Nanobody variants against a Hyphomicrobiales transposase

The target, a transposase from Hyphomicrobiales (possibly a single domain of it): MGTLRRDNPPSSDAAILLKDAARIAGRSVTWIRDHRQFGPLVPTEINGRQAITAESLYALLREKRKRPSIYLAVDNTK

The starting nanobody, numbered sequentially along its chain: EVQLVESGGGLVQAGESLRLSCAASGSLADATLIGWYRQPPGKQREGVAAITSADTTRYAESVKGRFAISKANAKNTVYLQMNSLRPEDTAVYYCKVNDFNGEYWGQGTQVTVSS

Modelled complex:
Amino acid sequence: MGTLRRDNPPSSDAAILLKDAARIAGRSVTWIRDHRQFGPLVPTEINGRQAITAESLYALLREKRKRPSIYLAVDNTK
Amino acid sequence: EVQLVESGGGLVQAGESLRLSCAASGSLADATLIGWYRQPPGKQREGVAAITSADTTRYAESVKGRFAISKANAKNTVYLQMNSLRPEDTAVYYCKVNDFNGEYWGQGTQVTVSS
């Protein structure tokens, strides 16, 4: 007899509630909600509760890693 | 750290236009979202319009087609052009910057639209 296999339903994979997304990002829930409303975080739901896709959250946080401190140091070789 | 100063608010009649300005001090290079929010009398603050780091503009459904957000990078300034104003647009309007280090608000400017 085969093992239980979990199908990937249309809206259930990689969804994150706003408060969990805030904790992961190290930001406020309001910061997360602003980016859910205006982008780039992609809105979804978990049982009618507001959420975002994990893919969109980690894509945004990856941009953070590309810009470590340029806003504080304006002296560039260019 | 970013400091923001709004200007351009006032009293106008329904159907008129108004342009808000938000002058920023400090770098906006790490901003993930720059936008306008408003707080109507006795109501919660709500998002109005924003520009993402990819320079994409976004609008609340209630203002689409009437409001336009823009920025002038050389002046470190963000604008909100508000056309066809309605009494329900009456609110204190705030400029806000979100970046990876925090959230920065202006002091707000009052917009009052009389019928």

All structures and binding effects here are computed, not measured, and may be mistaken.

1. With the starting design as parent, what does T to V at position 52, in CDR2, do? Predicted binding is much weaker. The parent's T52 only grazes the target's F38 and G39, and the variant cannot be placed reliably on the target. Valine swaps a hydroxyl for a methyl at similar size, but such faint contacts do not explain the loss. The parent is kept, as it is whenever predicted binding weakens.

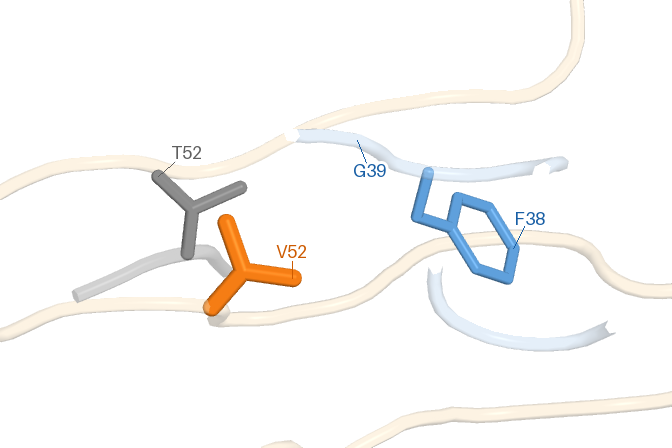
T to V at position 52, with the old side chain in gray, the new one in orange and the target's F38 and G39 in blue. Here and below, any dashes link polar atoms that lie close in one sampled model; the description keeps to bonds found in a majority of the models.

2. How does the parent take S to G at position 27, in CDR1, with R to Y at position 58, in CDR2? Predicted affinity falls sharply. S27 has no lasting contact with the target, whereas R58 lies against the target's F38. The variant has no dependable binding mode. A rigid ring may fit there less well than a flexible arginine, though the glycine could also unsettle CDR1.

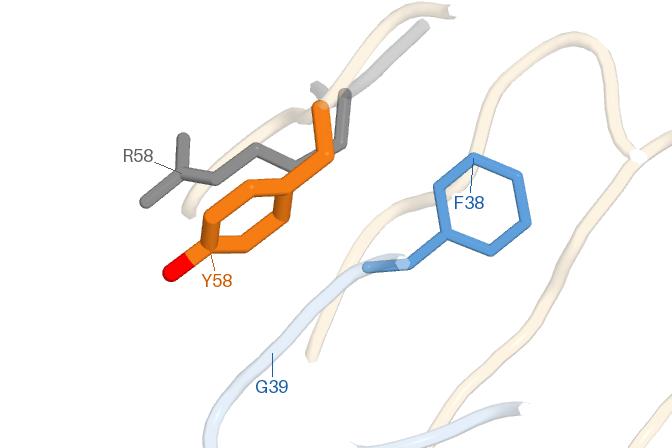
R to Y at position 58, with the target's F38 and G39.

3. What follows from D to V at position 99 and N to I at position 101, both in CDR3? The variant is predicted to bind far more weakly. The parent's D99 and N101 make backbone hydrogen bonds to the target's W31 and R27, respectively, while the variant's placement is uncertain. Valine and isoleucine branch close to the backbone and may restrict the loop shape those bonds need.

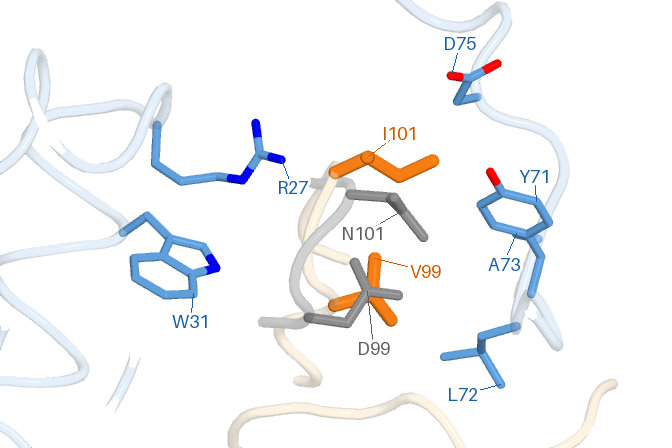
D to V at position 99 and N to I at position 101, with target residues including R27 and W31.

4. And N to D at position 101 together with E to P at position 103? The pair is predicted to be strongly deleterious. In the parent, N101 bonds to the target's R27, and E103 hydrogen-bonds to the target's S28 while resting on W31. No trustworthy complex emerges for the variant. Proline lacks a hydrogen-bonding side chain and constrains the backbone, a plausible cost, although the two changes are confounded.

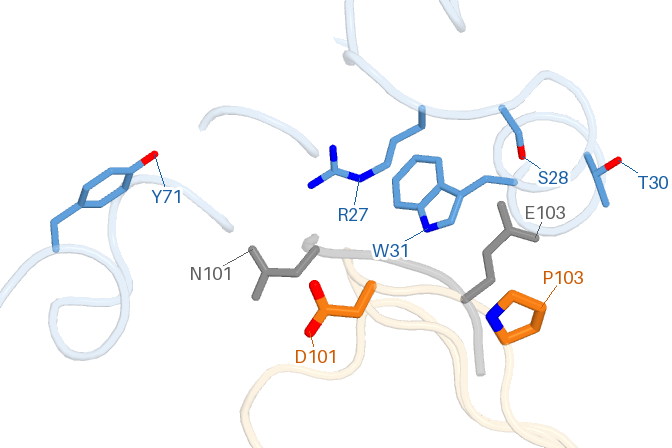
N to D at position 101 and E to P at position 103, with target residues including R27, S28 and W31.

5. How does T to N at position 32, in CDR1, fare alongside F to Y at position 100, in CDR3? This variant is predicted to bind much worse. T32 touches the target's W31 and H35 and hydrogen-bonds to the histidine, while F100 nestles against the target's L60, E63 and K64. With the variant's position unresolved, this pair alone cannot show which site suffers.

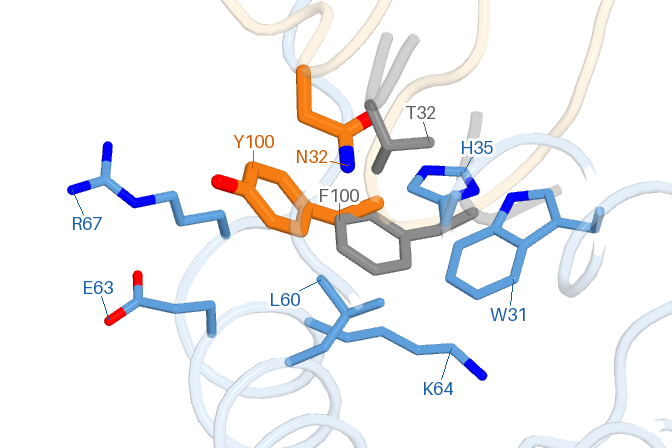
T to N at position 32 and F to Y at position 100, with target residues including W31, H35, L60, E63 and K64.

6. What does N to D at position 101 do by itself? Predicted affinity falls. D101 keeps the backbone hydrogen bond to the target's R27 and adds a salt bridge with its R67, so the contacts do not account for the result. An exposed salt bridge may fail to repay the cost of stripping water from its charges. The loss is smaller than in variant 4, suggesting that the proline there adds harm of its own.

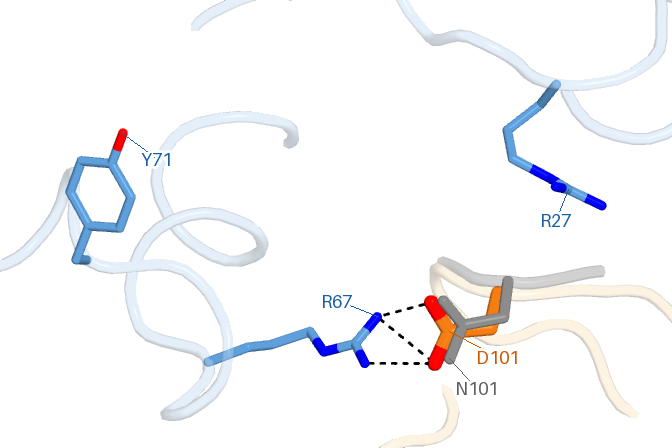
N to D at position 101, with the target's R27, R67 and Y71.

7. What comes of L to A at position 33, in CDR1, plus N to Y at position 98, in CDR3? Predicted binding is far weaker. L33 sits against the target's D34, H35 and F38. N98 meets the target's W31 and H35 and hydrogen-bonds to D34. The variant finds no convincing fit. Alanine could leave a gap on this helical surface, and tyrosine could crowd it.

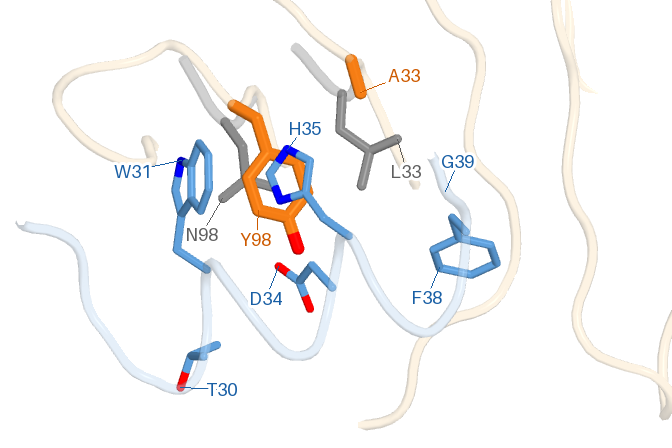
L to A at position 33 and N to Y at position 98, laid onto the parent's pose, with target residues including W31, D34, H35 and F38.

8. What happens with S to I at position 27 and L to T at position 33? Predicted affinity drops steeply. Of the two parent residues, only L33 steadily engages the target, and the variant's binding mode is unclear. A shorter, more polar threonine probably covers the target's F38 less well, but an effect of the isoleucine cannot be excluded.

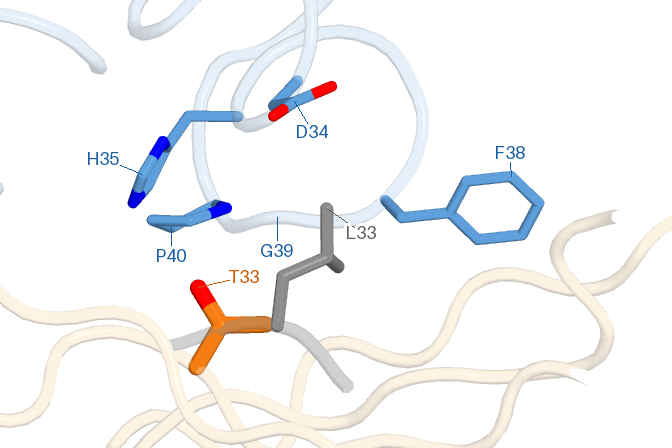
L to T at position 33, with target residues including D34, H35 and F38.

9. Where does S to L at position 53, in CDR2, lead when paired with N to G at position 98? The variant is predicted to bind much more weakly. S53 makes no persistent target contact, whereas glycine removes the whole side chain with which N98 meets the target's W31, D34 and H35. That makes position 98 the likelier cause, though the modelled complex is too uncertain to confirm it.

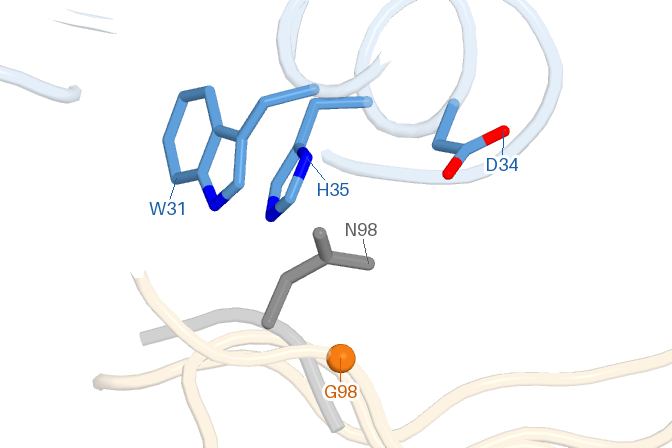
N to G at position 98, with the target's W31, D34 and H35.

10. How do D to L at position 99 and N to V at position 101 compare with the parent? Together they are predicted to bind worse. L99 preserves the backbone hydrogen bond to the target's W31. V101 loses the bond to the target's R27 and merely brushes it, and the binder's F100 loses contact with the target's E63. The lost contacts point toward position 101, without isolating it.

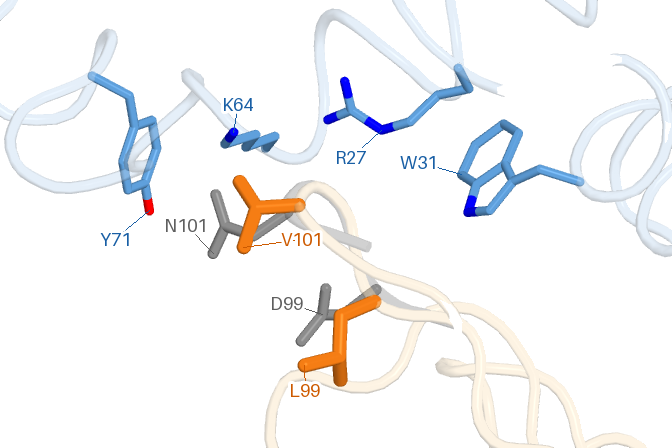
D to L at position 99 and N to V at position 101, with target residues including R27, W31 and K64.

11. What is the effect of D to G at position 30, in CDR1, with D to M at position 99? Predicted affinity rises, and this variant becomes the parent. D30 only skims the target's R67, and G30 has no steady contact. M99 retains the backbone bond to the target's W31, and the binder's framework G47 gains a backbone hydrogen bond to the target's Q37. Shedding two negative charges may let the nanobody settle differently, but neither change can be credited alone.

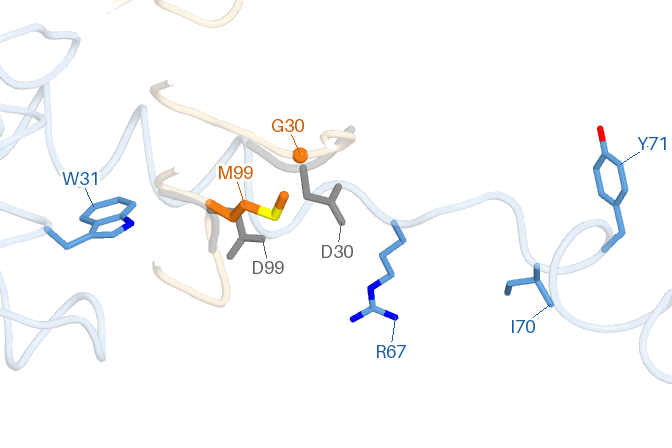
D to G at position 30 and D to M at position 99, with target residues including W31 and R67.

12. What do T to M at position 32 and R to W at position 58 do to this parent? They are predicted to be highly deleterious. T32 touches and hydrogen-bonds to the target's H35, and R58 leans on its F38. The variant cannot be positioned with any certainty. Methionine gives up the hydroxyl and tryptophan brings a broad, stiff ring, so either could spoil the fit.

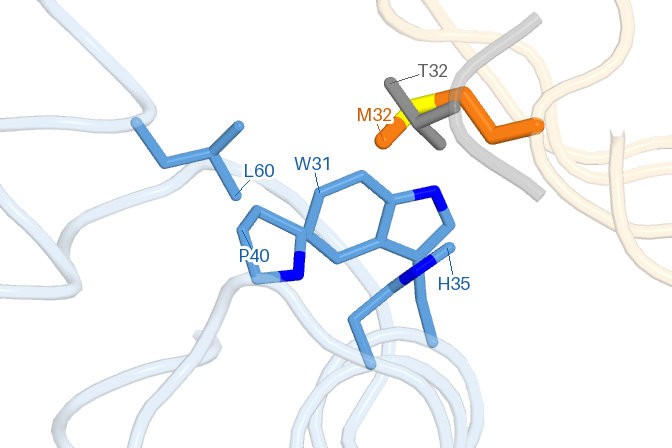
T to M at position 32, with target residues including W31 and H35.

13. How about L to V at position 33 with K to S at position 96, in CDR3? The variant is predicted to bind far worse. Both parent residues meet the target's D34: L33 through close contact that extends to H35 and F38, and K96 through a salt bridge. No reliable arrangement is found for the variant. Valine has less reach and serine has no charge, so both could weaken the same patch.

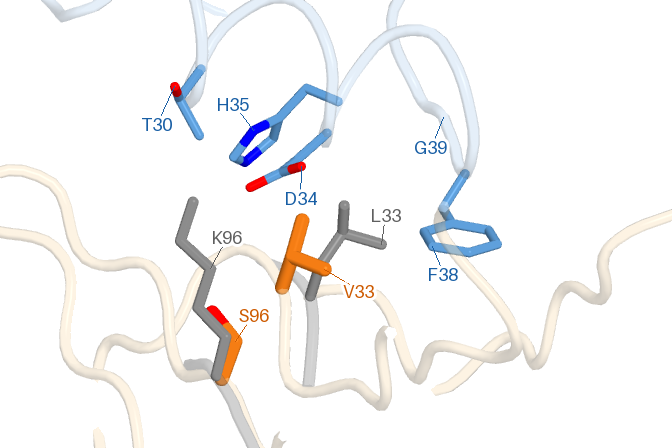
L to V at position 33 and K to S at position 96, with target residues including D34, H35 and F38.

14. What does N to S at position 98 do alone? Predicted affinity falls a long way. S98 loses the hydrogen bond to the target's D34 and hardly reaches W31 and H35. The binder's Y37, G47 and E103 also lose their hydrogen bonds to the target's D34, Q37 and S28, respectively. The binder's T52 gains contact with the target's G39, but E103 now lies near the like-charged D34. Asparagine's size and amide seem to hold the wider interface in register, which also fits variants 7 and 9.

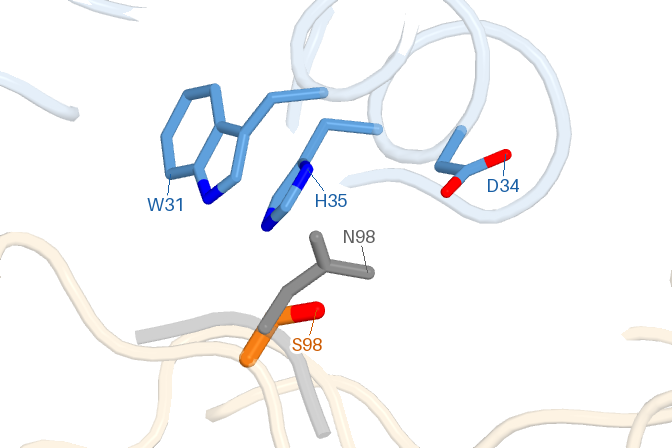
N to S at position 98, with the target's W31, D34 and H35.

15. What results from L to Y at position 33 and F to L at position 100? Predicted binding becomes much weaker. The parent's L33 fits against the target's D34, H35 and F38, and its F100 against L60, E63 and K64, whereas the variant's placement is doubtful. Tyrosine may be too bulky for the first site, or leucine may cover too little of the second.

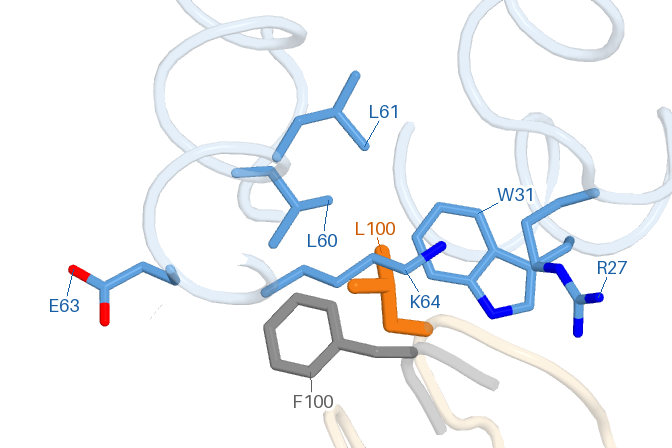
L to Y at position 33 and F to L at position 100, laid onto the parent's pose, with target residues including L60, E63 and K64.

16. How does F to Y at position 100 fare on its own? It is predicted to bind more tightly and is carried forward as the parent. Y100 lies against the same target residues as F100: L60, E63 and K64. No new hydrogen bond appears, but a ring with a polar tip may better suit this partly greasy, partly charged surface. The result shifts suspicion in variant 5 toward position 32, although the parents differ.

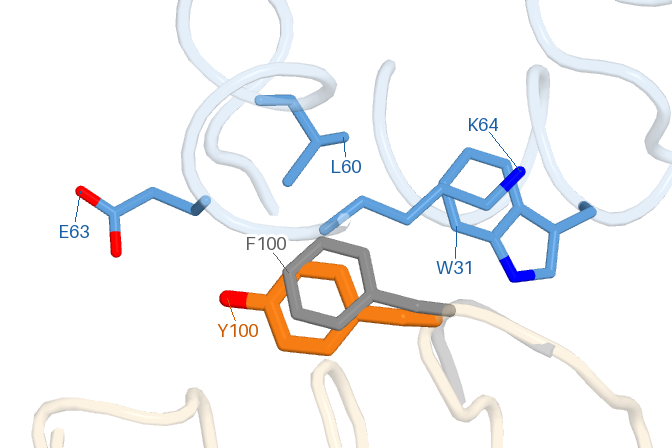
F to Y at position 100, with the target's W31, L60, E63 and K64.

17. What does N to L at position 101 bring? Predicted binding is weaker. The backbone hydrogen bond from position 101 to the target's R27 is lost, leaving a glancing contact, and the binder's Y100 makes a backbone bond to R27 instead. The loop appears to shift. Since aspartate also lowers predicted affinity, a neutral polar residue may suit this position best.

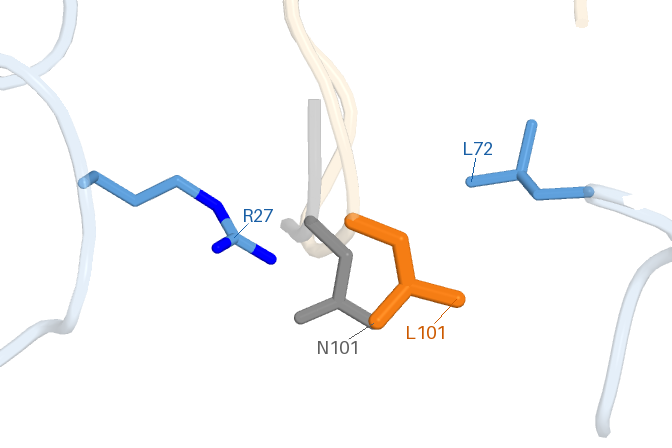
N to L at position 101, with the parent laid onto the variant's pose and the target's R27 and L72 drawn.

18. What about Y to K at position 59, in CDR2, combined with M to F at position 99? The pair is predicted to be beneficial, and the variant takes over as parent. K59, like Y59, is only just in contact with the target's F38, and F99 keeps the backbone bond to the target's W31. These unchanged contacts do not explain the gain or show which change supplies it.

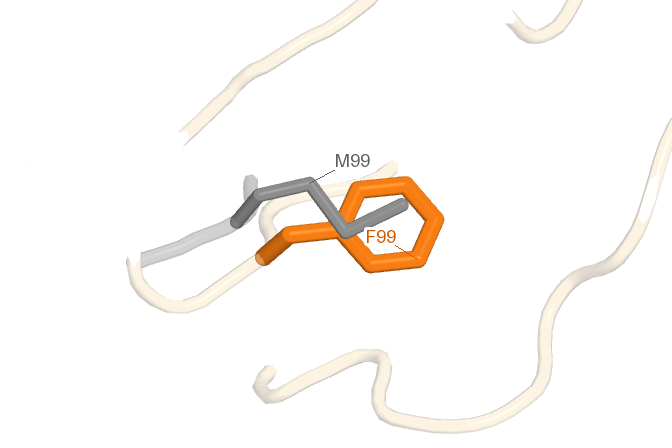
M to F at position 99, with no target residue close enough to be drawn.

19. How does the parent respond to T to H at position 32 and N to M at position 101? Predicted affinity falls greatly. T32 hydrogen-bonds to the target's H35, and in this parent N101 touches and hydrogen-bonds to the target's K64. The variant has no well-defined binding mode. Histidine may be too large to replace threonine, and methionine lacks asparagine's amide. Both changes are discarded.

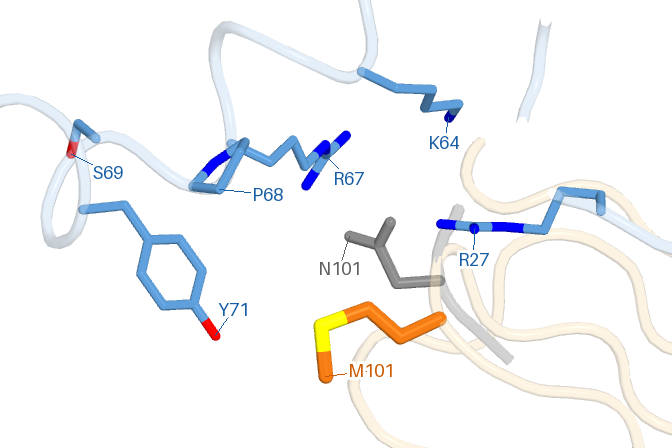
T to H at position 32 and N to M at position 101, with target residues including R27, K64 and R67.

The best design overall is variant 18, which is predicted to bind far better than the start and has a confidently modelled interface. It carries D to G at position 30, Y to K at position 59, D to F at position 99 and F to Y at position 100.

Its sequence: EVQLVESGGGLVQAGESLRLSCAASGSLAGATLIGWYRQPPGKQREGVAAITSADTTRKAESVKGRFAISKANAKNTVYLQMNSLRPEDTAVYYCKVNFYNGEYWGQGTQVTVSS

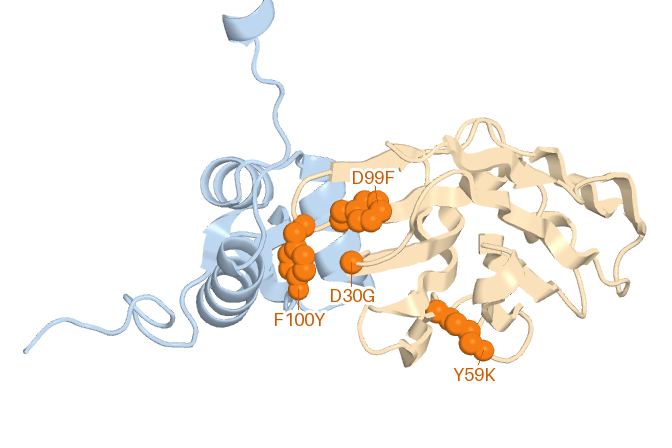
The final complex, with the target in pale blue, the binder in pale orange and the side chains that differ from the start as orange spheres.

The predictions favor a binder that fits closely around the target's helical W31, D34, H35 and F38. The target's D34 is met by a positive charge at binder position 96 and hydrogen bonds from Y37 and N98, whose amide does much better than a short serine. The binder's small, polar T32 bonds to H35, while its L33, A50 and R58 cover F38. Toward the edges, the binder's G47 bonds to the target's Q37, and its acidic E103 pairs with the target's R27, bonds to S28 and rests on W31.

In CDR3, the predictions also favor tyrosine at position 100, against the target's L60, E63, K64 and R67, and a neutral asparagine at position 101, bonded to K64. Position 99 binds through its backbone and accommodates methionine or phenylalanine.

They argue against shortening N98, making position 101 acidic or hydrophobic, and replacing T52 with valine. Replacing T32, L33, R58, K96 or E103 also looks risky, though that evidence comes only from paired changes.